Client: The site has a distinctive residue, a loop arginine that the starting antibody meets with both chains. The target is a TrmB family transcriptional regulator from the DPANN group, possibly just one domain.

Target sequence: MSLNPYERAILSVLLNSRRSLTTGEIAERSRISWNTAEKYLKYLMERGWVKRSQWGSRYYWKAIVKHRY

Starting antibody Fv: VH: QVQLVQSGAEVKKPGASVKVSCKASGYTFTDYSIHWVRQAPGQGLEWMGTIFPLYDITNYAQKFQGRVSMTRDTSTSTVYMELSSLRYEDTAVYYCARLDYEDDDDGFYRKHKGLGYWGQGTLVTVSS VL: QSVLTQPASVSGSPGQSITISCTGTSSNIGADDYVSWYQQHPGKAPKLMIYEVSERASGVSSRFSGSKSGNTASLTISGLQAEDEADYYCFSKASGFTLVFGGGTKLTVL

Predicted complex (target, then binder):
Amino acid sequence: MSLNPYERAILSVLLNSRRSLTTGEIAERSRISWNTAEKYLKYLMERGWVKRSQWGSRYYWKAIVKHRY
Amino acid sequence: QVQLVQSGAEVKKPGASVKVSCKASGYTFTDYSIHWVRQAPGQGLEWMGTIFPLYDITNYAQKFQGRVSMTRDTSTSTVYMELSSLRYEDTAVYYCARLDYEDDDDGFYRKHKGLGYWGQGTLVTVSS
Amino acid sequence: QSVLTQPASVSGSPGQSITISCTGTSSNIGADDYVSWYQQHPGKAPKLMIYEVSERASGVSSRFSGSKSGNTASLTISGLQAEDEADYYCFSKASGFTLVFGGGTKLTVL
């Protein structure tokens, strides 16, 4: 399974977080731009490797750790 | 029953590499991270790093960065830890352990329940 | 020297209570509840006793309890018994995505 450096940085941040994170938090912790983080979060979501949820007025992201059935 | 079974003891010379295996059974291999912990004779526990098998993502303790490589084979439910440029102080028992965790129902939080299952340990001796 | 500081040894008599401390910083012990405790008897793999500061692992006696205050986590063993004689380690966050054990505490039951 192949992940580019941006996807690896994003997943590393999410896998090591005990709570879901906003796009801005992910961008800051991954040291990439907000637009780059959003782009690759959408690619990862399309592949089923991250999940987006809405809490209040913001979107939050988490890494999927459970195997799909 | 969750089980982690490690490869047998190794004797290596300084400068060599060692690769220790940890075969998991009794659970879905890709659902949990595997951590490597070593213990030199008469010393405390030392965390070396972790691998998330689903994504092949690793995190290493700074001390081992550049000398350690953790990999996995999902077809055999096995993780590997390779330590290169071995020194006498690398003589230790090497453990693999599974980090237990639990997501809440809506998935906002992930509770980490610690290293609940451990392998039997692998003695690696570095000597001339 | 470990980021998490434990006393090297603690002793007590059967029936007493003892406490083992684990002192870190506001960026690990003080930051959240990612703290666990492990018991290790000679020649054996460590055993998870307490996680999330105060939750007992399955099958662990209620004589074991955990707490924290500020940057210090504590493991308390009440009704001390001979089989409690072992090494005890705390475990928490270090820097970045890394984790760390405390230096360990040898508990002697006299």

Consultant: That is target Arg18, numbering sequentially along each chain. Every structure and outcome here is computed from a model of the interface, not measured. Each trial is compared with the parent sequence, the best design so far.

Client: The first trial has heavy-chain tyrosine in place of Phe52, arginine in place of Asp56, glycine in place of Asp106 and proline in place of Arg110. What happens?

Consultant: It scores far below the parent sequence, with no reliable binding arrangement predicted. Heavy-chain Arg110 had a backbone hydrogen bond with target Arg18 that proline, lacking an amide hydrogen, might disrupt, but any of the edits could be responsible.

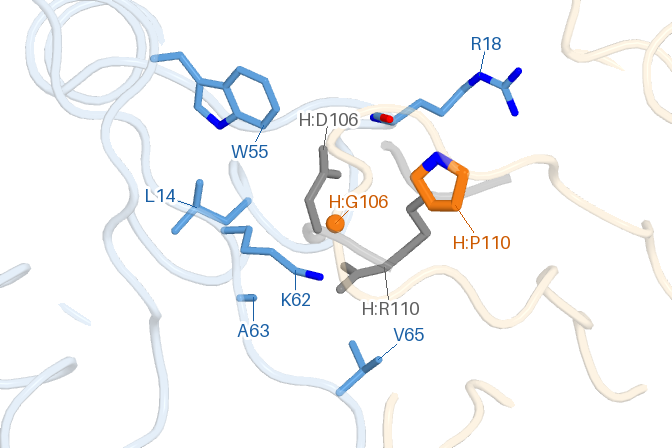
Heavy-chain proline in place of Arg110 and glycine in place of Asp106 are overlaid on the earlier pose near target Arg18, Trp55 and Lys62, with old side chains gray, new ones orange and the target blue. Only one of the repeated predictions is pictured each time, with dashes for its possible hydrogen bonds; some don't hold up in repeat predictions, and the text doesn't count them.

Client: What about heavy-chain aspartate in place of Gly107 and tryptophan in place of His112?

Consultant: The pair scores above the parent sequence and is carried forward. In CDR-H3, Gly107 offered only a backbone hydrogen bond to target Lys62; aspartate instead forms a salt bridge with target Lys51, bonds to the Ser20 backbone and touches Ser53. The larger tryptophan keeps target Arg18 and also reaches Asn16. Either or both could help.

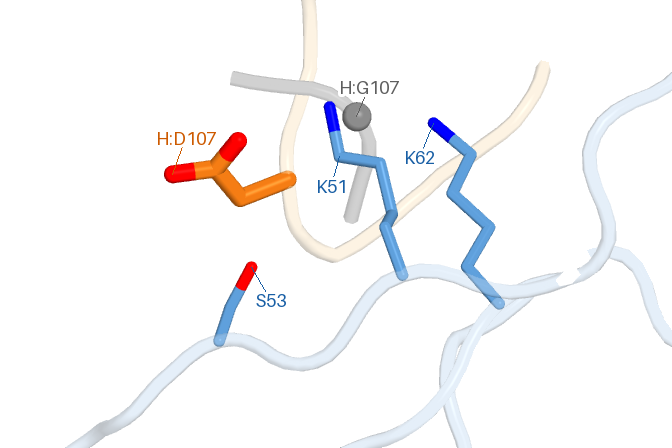
Heavy-chain aspartate in place of Gly107 is shown with target Lys51, Ser53 and Lys62.

Client: And heavy-chain phenylalanine in place of Tyr55, serine in place of Asp106 and phenylalanine in place of Tyr109, with light-chain tyrosine in place of Phe97?

Consultant: This scores below the parent sequence. Without their hydroxyls, heavy-chain position 55 loses hydrogen bonds to the backbone of target Trp49 and Ile64, and position 109 loses its bond to target Arg18. The other edits preserve their contacts, so the hydroxyls are the likelier cause.

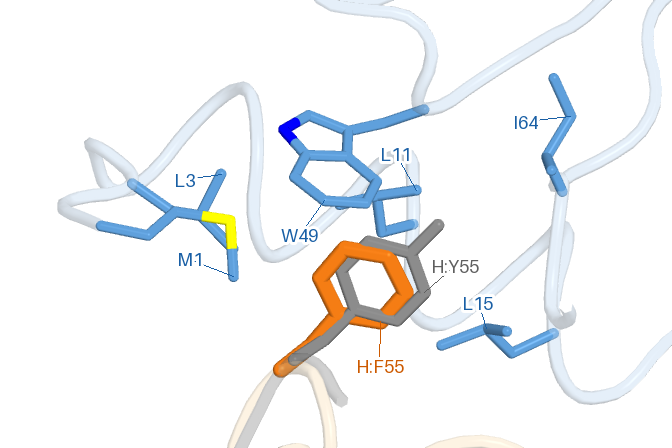
Heavy-chain phenylalanine in place of Tyr55 is shown with target Leu11, Leu15, Trp49 and Ile64.

Client: How does heavy-chain phenylalanine in place of Leu54 do?

Consultant: It scores above the parent sequence and is kept. This CDR-H2 leucine met target Met1, while the ring also reaches Trp49, His67 and Tyr69. A broad, flat side chain probably covers that aromatic patch better.

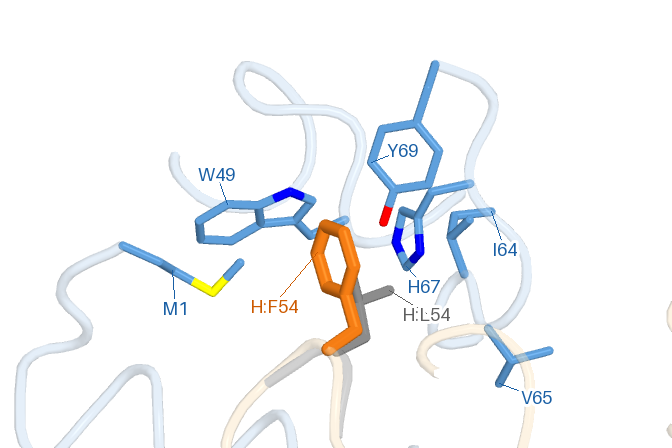
Heavy-chain phenylalanine in place of Leu54 is shown with target Met1, Trp49, His67 and Tyr69.

Client: Heavy-chain tryptophan in place of Asp31, with light-chain valine in place of Phe97?

Consultant: The result is about level, so the parent sequence stays. In CDR-H1, tryptophan rests against target Lys66 as aspartate did and adds a bond to the His67 backbone. In CDR-L3, valine retains target Asn16 but loses Val13. The effects may be small or may cancel.

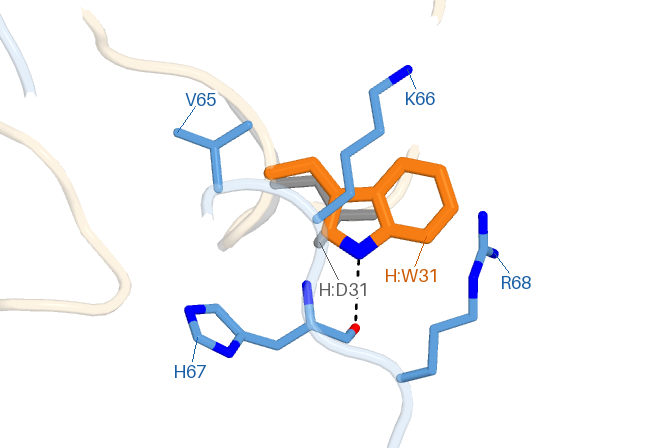
Heavy-chain tryptophan in place of Asp31 is shown with target Lys66 and His67.

Client: What does heavy-chain leucine in place of Phe108 do?

Consultant: It scores about the same and is not kept. Leucine loses target Ser53 but preserves the backbone bond with Ser20 and still lies against Trp55 and Tyr60. Nonpolar bulk seems sufficient here.

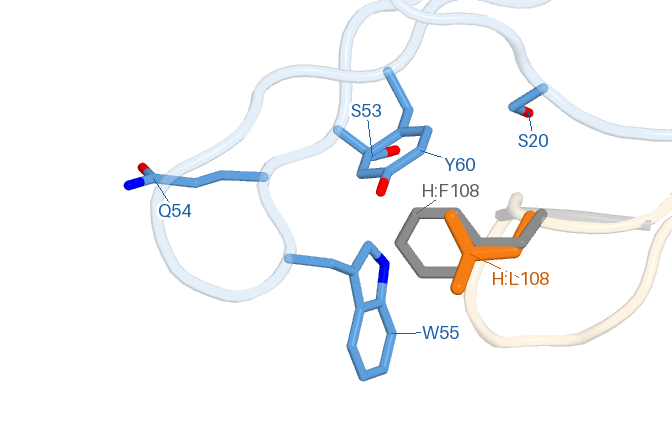
Heavy-chain leucine in place of Phe108 is shown with target Ser20, Ser53, Trp55 and Tyr60.

Client: Suppose the heavy chain has leucine in place of Phe54 and phenylalanine in place of Tyr101.

Consultant: That falls below the parent sequence. Leucine gives up target Trp49, His67 and Tyr69 and only grazes the nearby surface. Phe101 keeps target Val65 and adds Lys66, so position 54 is the likelier cause.

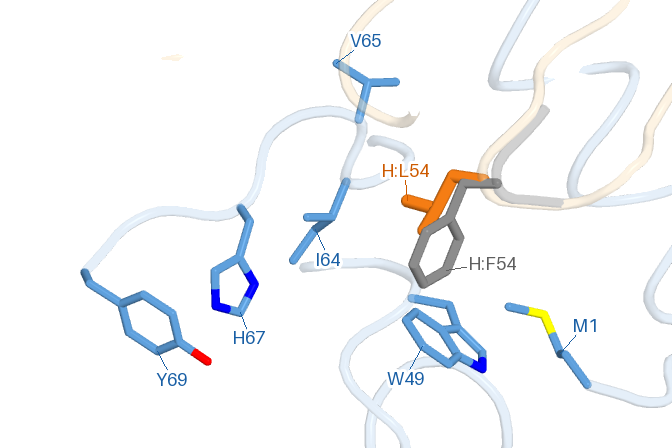
Heavy-chain leucine in place of Phe54 is shown with target Met1, Trp49, His67 and Tyr69.

Client: What of heavy-chain tryptophan in place of Phe52, isoleucine in place of Thr58 and glutamine in place of Leu99, with light-chain asparagine in place of Phe97?

Consultant: Together they score above the parent sequence, and all are carried forward. Heavy-chain Trp52 keeps target Leu15 and extends to Asn16. Light-chain Asn97 loses target Val13 but stays against Asn16, a suitably polar neighbour. Heavy-chain Ile58 and Gln99 have no lasting target contact, and no edit can be credited alone.

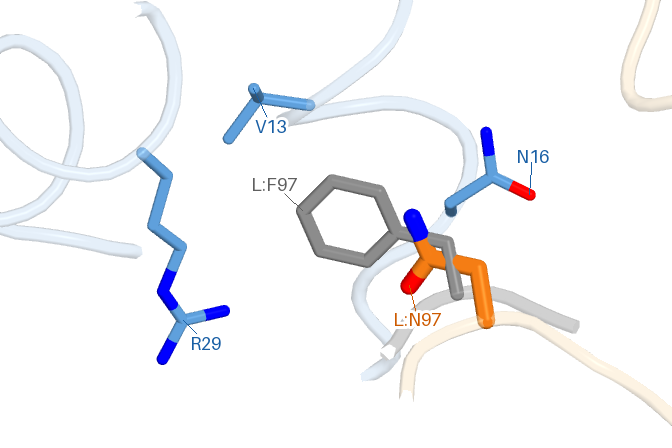
Light-chain asparagine in place of Phe97 is shown with target Val13, Asn16 and Arg29.

Client: Heavy-chain asparagine in place of Asp106?

Consultant: It scores roughly level, leaving the parent sequence unchanged. The residue trades a backbone hydrogen bond with target Lys62 for contact with Trp55, while heavy-chain Asp100 and Asp103 pick up salt bridges to target lysines. Its own charge appears dispensable.

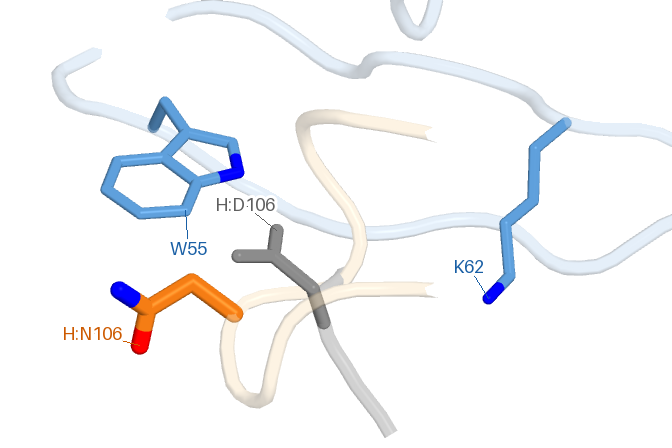
Heavy-chain asparagine in place of Asp106 is shown with target Trp55 and Lys62.

Client: And heavy-chain alanine in place of Tyr55 with proline in place of Asp103?

Consultant: These score far below the parent sequence. Tyrosine lay among target Leu11, Leu15, Trp49, Ile64 and His67; of these, alanine retains only Trp49, and the hydroxyl's bonds vanish. Heavy-chain Asp103 was hardly in contact, so the emptied pocket probably matters more, though proline could distort its loop.

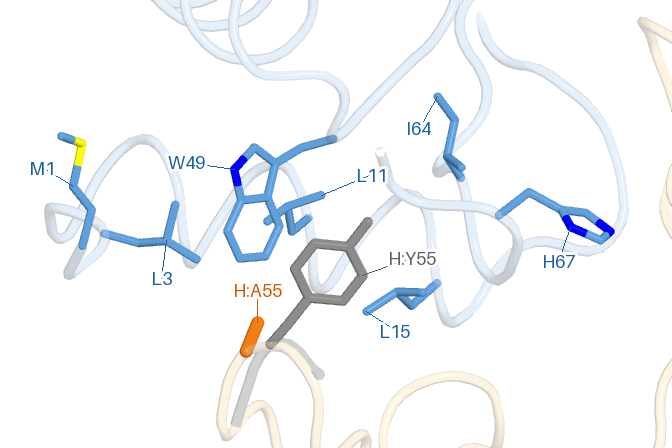
Heavy-chain alanine in place of Tyr55 is shown with target Leu11, Leu15, Trp49 and Ile64.

Client: How about heavy-chain arginine in place of Tyr109 and light-chain asparagine in place of Tyr34?

Consultant: The variant scores below the parent sequence. Heavy-chain Tyr109 bonded to target Arg18 and lay along Arg18 and Arg19. Arginine loses those contacts and brings a positive charge near Arg18, which probably repels it. Light-chain Asn34 still touches that arginine, though without a ring.

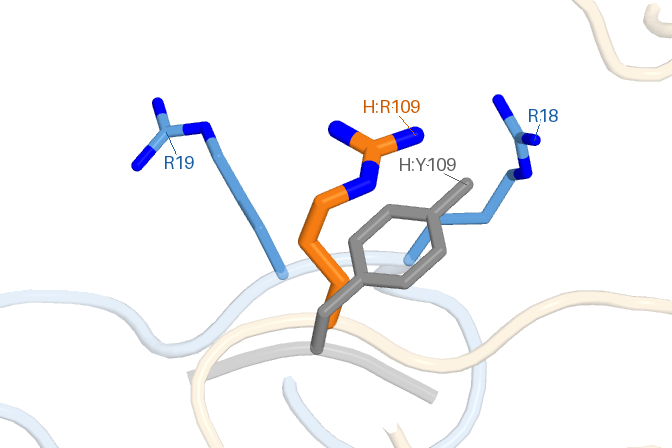
Heavy-chain arginine in place of Tyr109 is shown with target Arg18 and Arg19.

Client: Heavy-chain leucine in place of Phe54 with phenylalanine in place of Trp112?

Consultant: That lands far below the parent sequence. Leucine trades target Met1, Trp49 and His67 for Val65. Heavy-chain Phe112 still meets target Asn16 and Arg18, so its contacts do not explain the size of the drop.

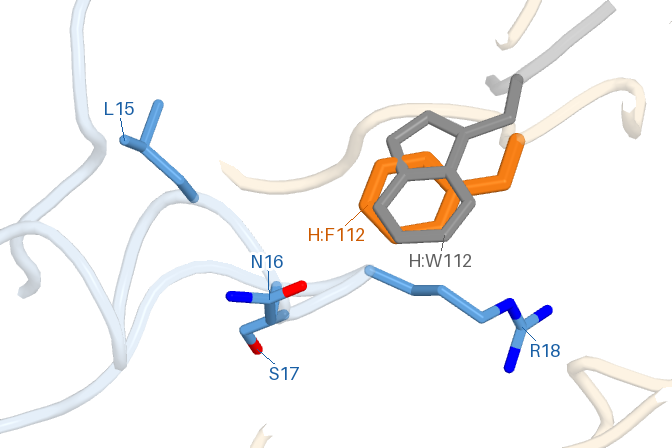
Heavy-chain phenylalanine in place of Trp112 is shown with target Asn16 and Arg18.

Client: What about heavy-chain tryptophan in place of Asp56 and light-chain tryptophan in place of Asp32?

Consultant: They score far below the parent sequence. Heavy-chain position 56 keeps its backbone bond to target Arg8, but light-chain position 32 loses its salt bridge with target Arg18. Removing negative charge from beside these arginines plausibly hurts.

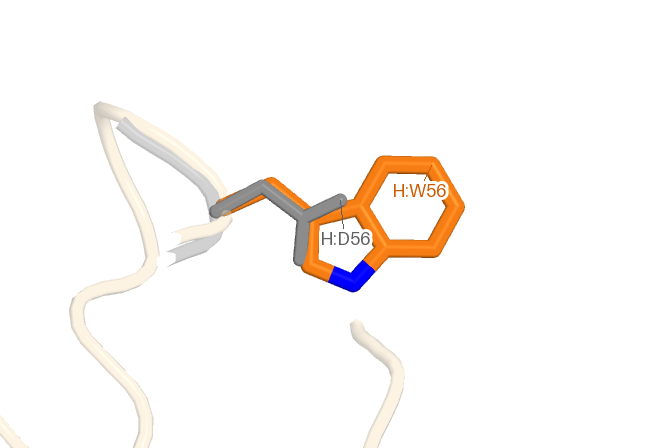
Heavy-chain tryptophan in place of Asp56 is shown with no target residue close enough to draw.

Client: Take heavy-chain asparagine in place of Ile57, tryptophan in place of Asp103, histidine in place of Asp107 and glutamine in place of Trp112.

Consultant: The set scores far below the parent sequence and yields no dependable model of the complex. It removes the isoleucine lying against target Leu3, Leu11 and Leu15, the aspartate paired with target Lys51 and the ring beside target Arg18. Their effects cannot be separated.

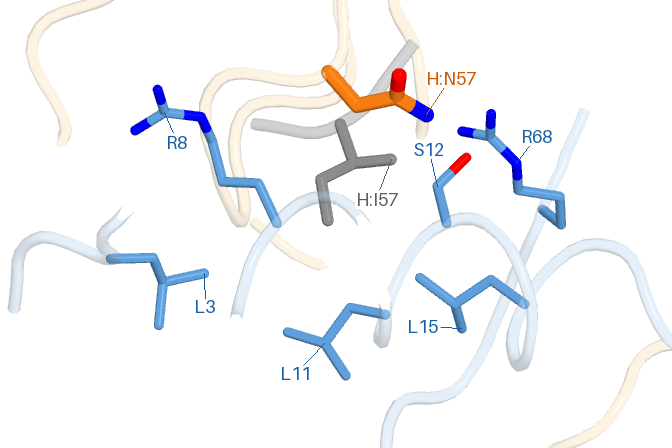
Heavy-chain asparagine in place of Ile57 is shown with target Leu3, Arg8, Leu11, Ser12 and Leu15.

Client: And heavy-chain leucine in place of Phe54 by itself?

Consultant: Alone, it scores below the parent sequence. Leucine loses target Trp49 and His67 and only brushes Met1 and Ile64, supporting the value of the ring. The drop is smaller than with heavy-chain Phe112 added, suggesting that Trp112 contributes too.

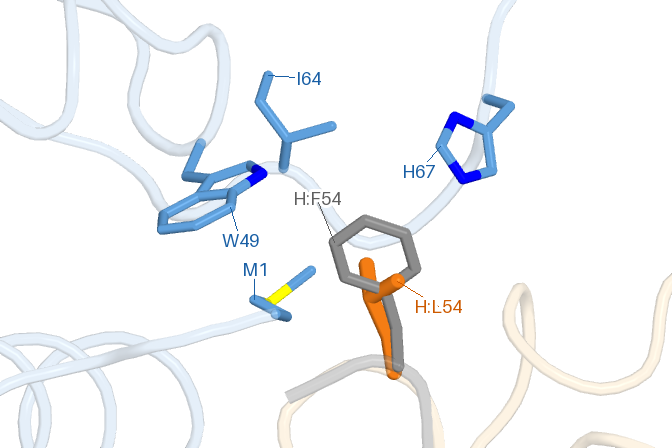
Heavy-chain leucine in place of Phe54 is shown with target Met1, Trp49, Ile64 and His67.

Client: Light-chain glutamine in place of Tyr34 and arginine in place of Glu52?

Consultant: This pair comes in far below the parent sequence. Glutamine still touches target Arg18, but the charge reversal removes glutamate's salt bridge to it, and heavy-chain Tyr109 loses hold of it too. The arginine's surroundings probably need to stay acidic.

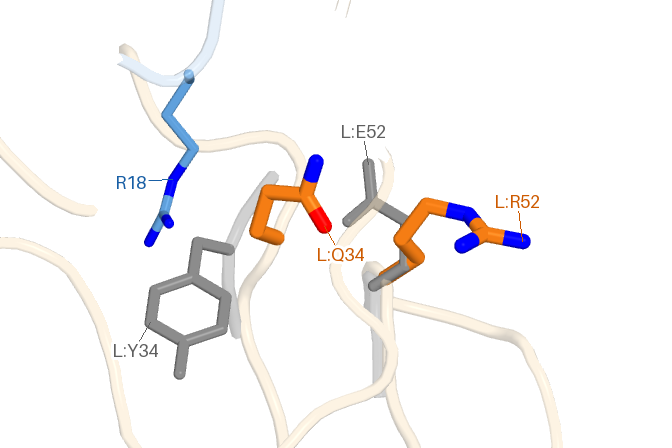
Light-chain glutamine in place of Tyr34 and arginine in place of Glu52 are shown with target Arg18.

Client: What of heavy-chain phenylalanine in place of Trp52, leucine in place of Phe54 and glutamate in place of Tyr109, with light-chain tyrosine in place of Asn97?

Consultant: It scores far below the parent sequence. Heavy-chain Phe52 loses target Asn16, and heavy-chain Leu54 again leaves the aromatic patch. Glutamate scarcely reaches target Arg18 and Arg19, so opposite charge alone seems a poor substitute for tyrosine's fit. Light-chain Tyr97 adds contact with target Ser12 without rescuing the set.

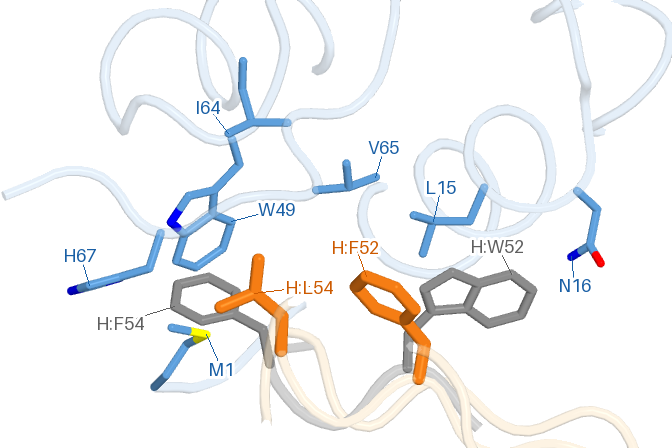
Heavy-chain leucine in place of Phe54 and phenylalanine in place of Trp52 are shown with target Leu15, Asn16, Trp49 and His67.

Client: Heavy-chain leucine in place of Tyr55?

Consultant: Even alone, it scores far below the parent sequence. Leucine touches target Leu3, Leu11 and Trp49, but loses Leu15, Ile64, His67 and the hydroxyl's bonds. Taken with the phenylalanine and alanine variants, this suggests the pocket wants both ring and hydroxyl.

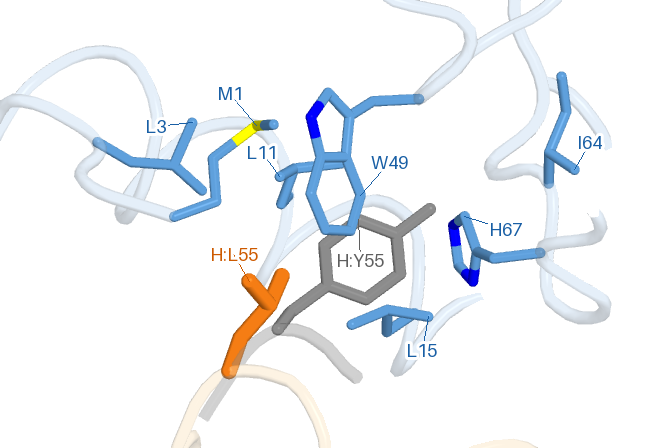
Heavy-chain leucine in place of Tyr55 is shown with target Leu11, Leu15, Trp49 and Ile64.

Client: Which design is best overall?

Consultant: The one carrying heavy-chain Trp52, Phe54, Ile58, Gln99, Asp107 and Trp112 with light-chain Asn97. It scores far above the start, with a confidently predicted interface.

Final sequence: VH: QVQLVQSGAEVKKPGASVKVSCKASGYTFTDYSIHWVRQAPGQGLEWMGTIWPFYDIINYAQKFQGRVSMTRDTSTSTVYMELSSLRYEDTAVYYCARQDYEDDDDDFYRKWKGLGYWGQGTLVTVSS VL: QSVLTQPASVSGSPGQSITISCTGTSSNIGADDYVSWYQQHPGKAPKLMIYEVSERASGVSSRFSGSKSGNTASLTISGLQAEDEADYYCFSKASGNTLVFGGGTKLTVL

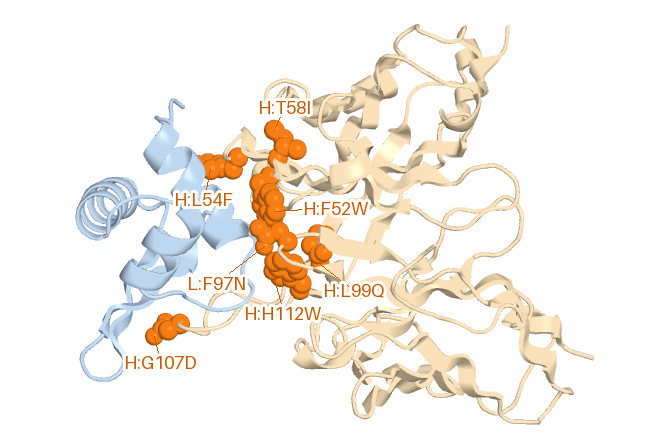
The whole final complex shows the target in pale blue, the binder in pale orange and the changed side chains as orange spheres.

Client: So what does this target want from a binder?

Consultant: The predictions favor heavy-chain Tyr55 in the nonpolar pocket, bonded to the backbone of target Trp49 and Ile64, with aromatic heavy-chain Phe54 against target Trp49 and His67. These have the clearest support.

On evidence from combined edits, they favor surrounding target Arg18 with acids, light-chain Asp32 and Glu52, and rings, heavy-chain Tyr109 and Trp112 and light-chain Tyr34. They also favor heavy-chain Trp52 and Ile57 against target Leu15, and heavy-chain Asp107 opposite target Lys51. Heavy-chain position 106 tolerates asparagine, and 108 tolerates leucine.

They argue against shrinking heavy-chain positions 54 or 55, removing the tyrosine hydroxyls that bond to the target, or swapping Arg18's acidic and aromatic partners for positive side chains.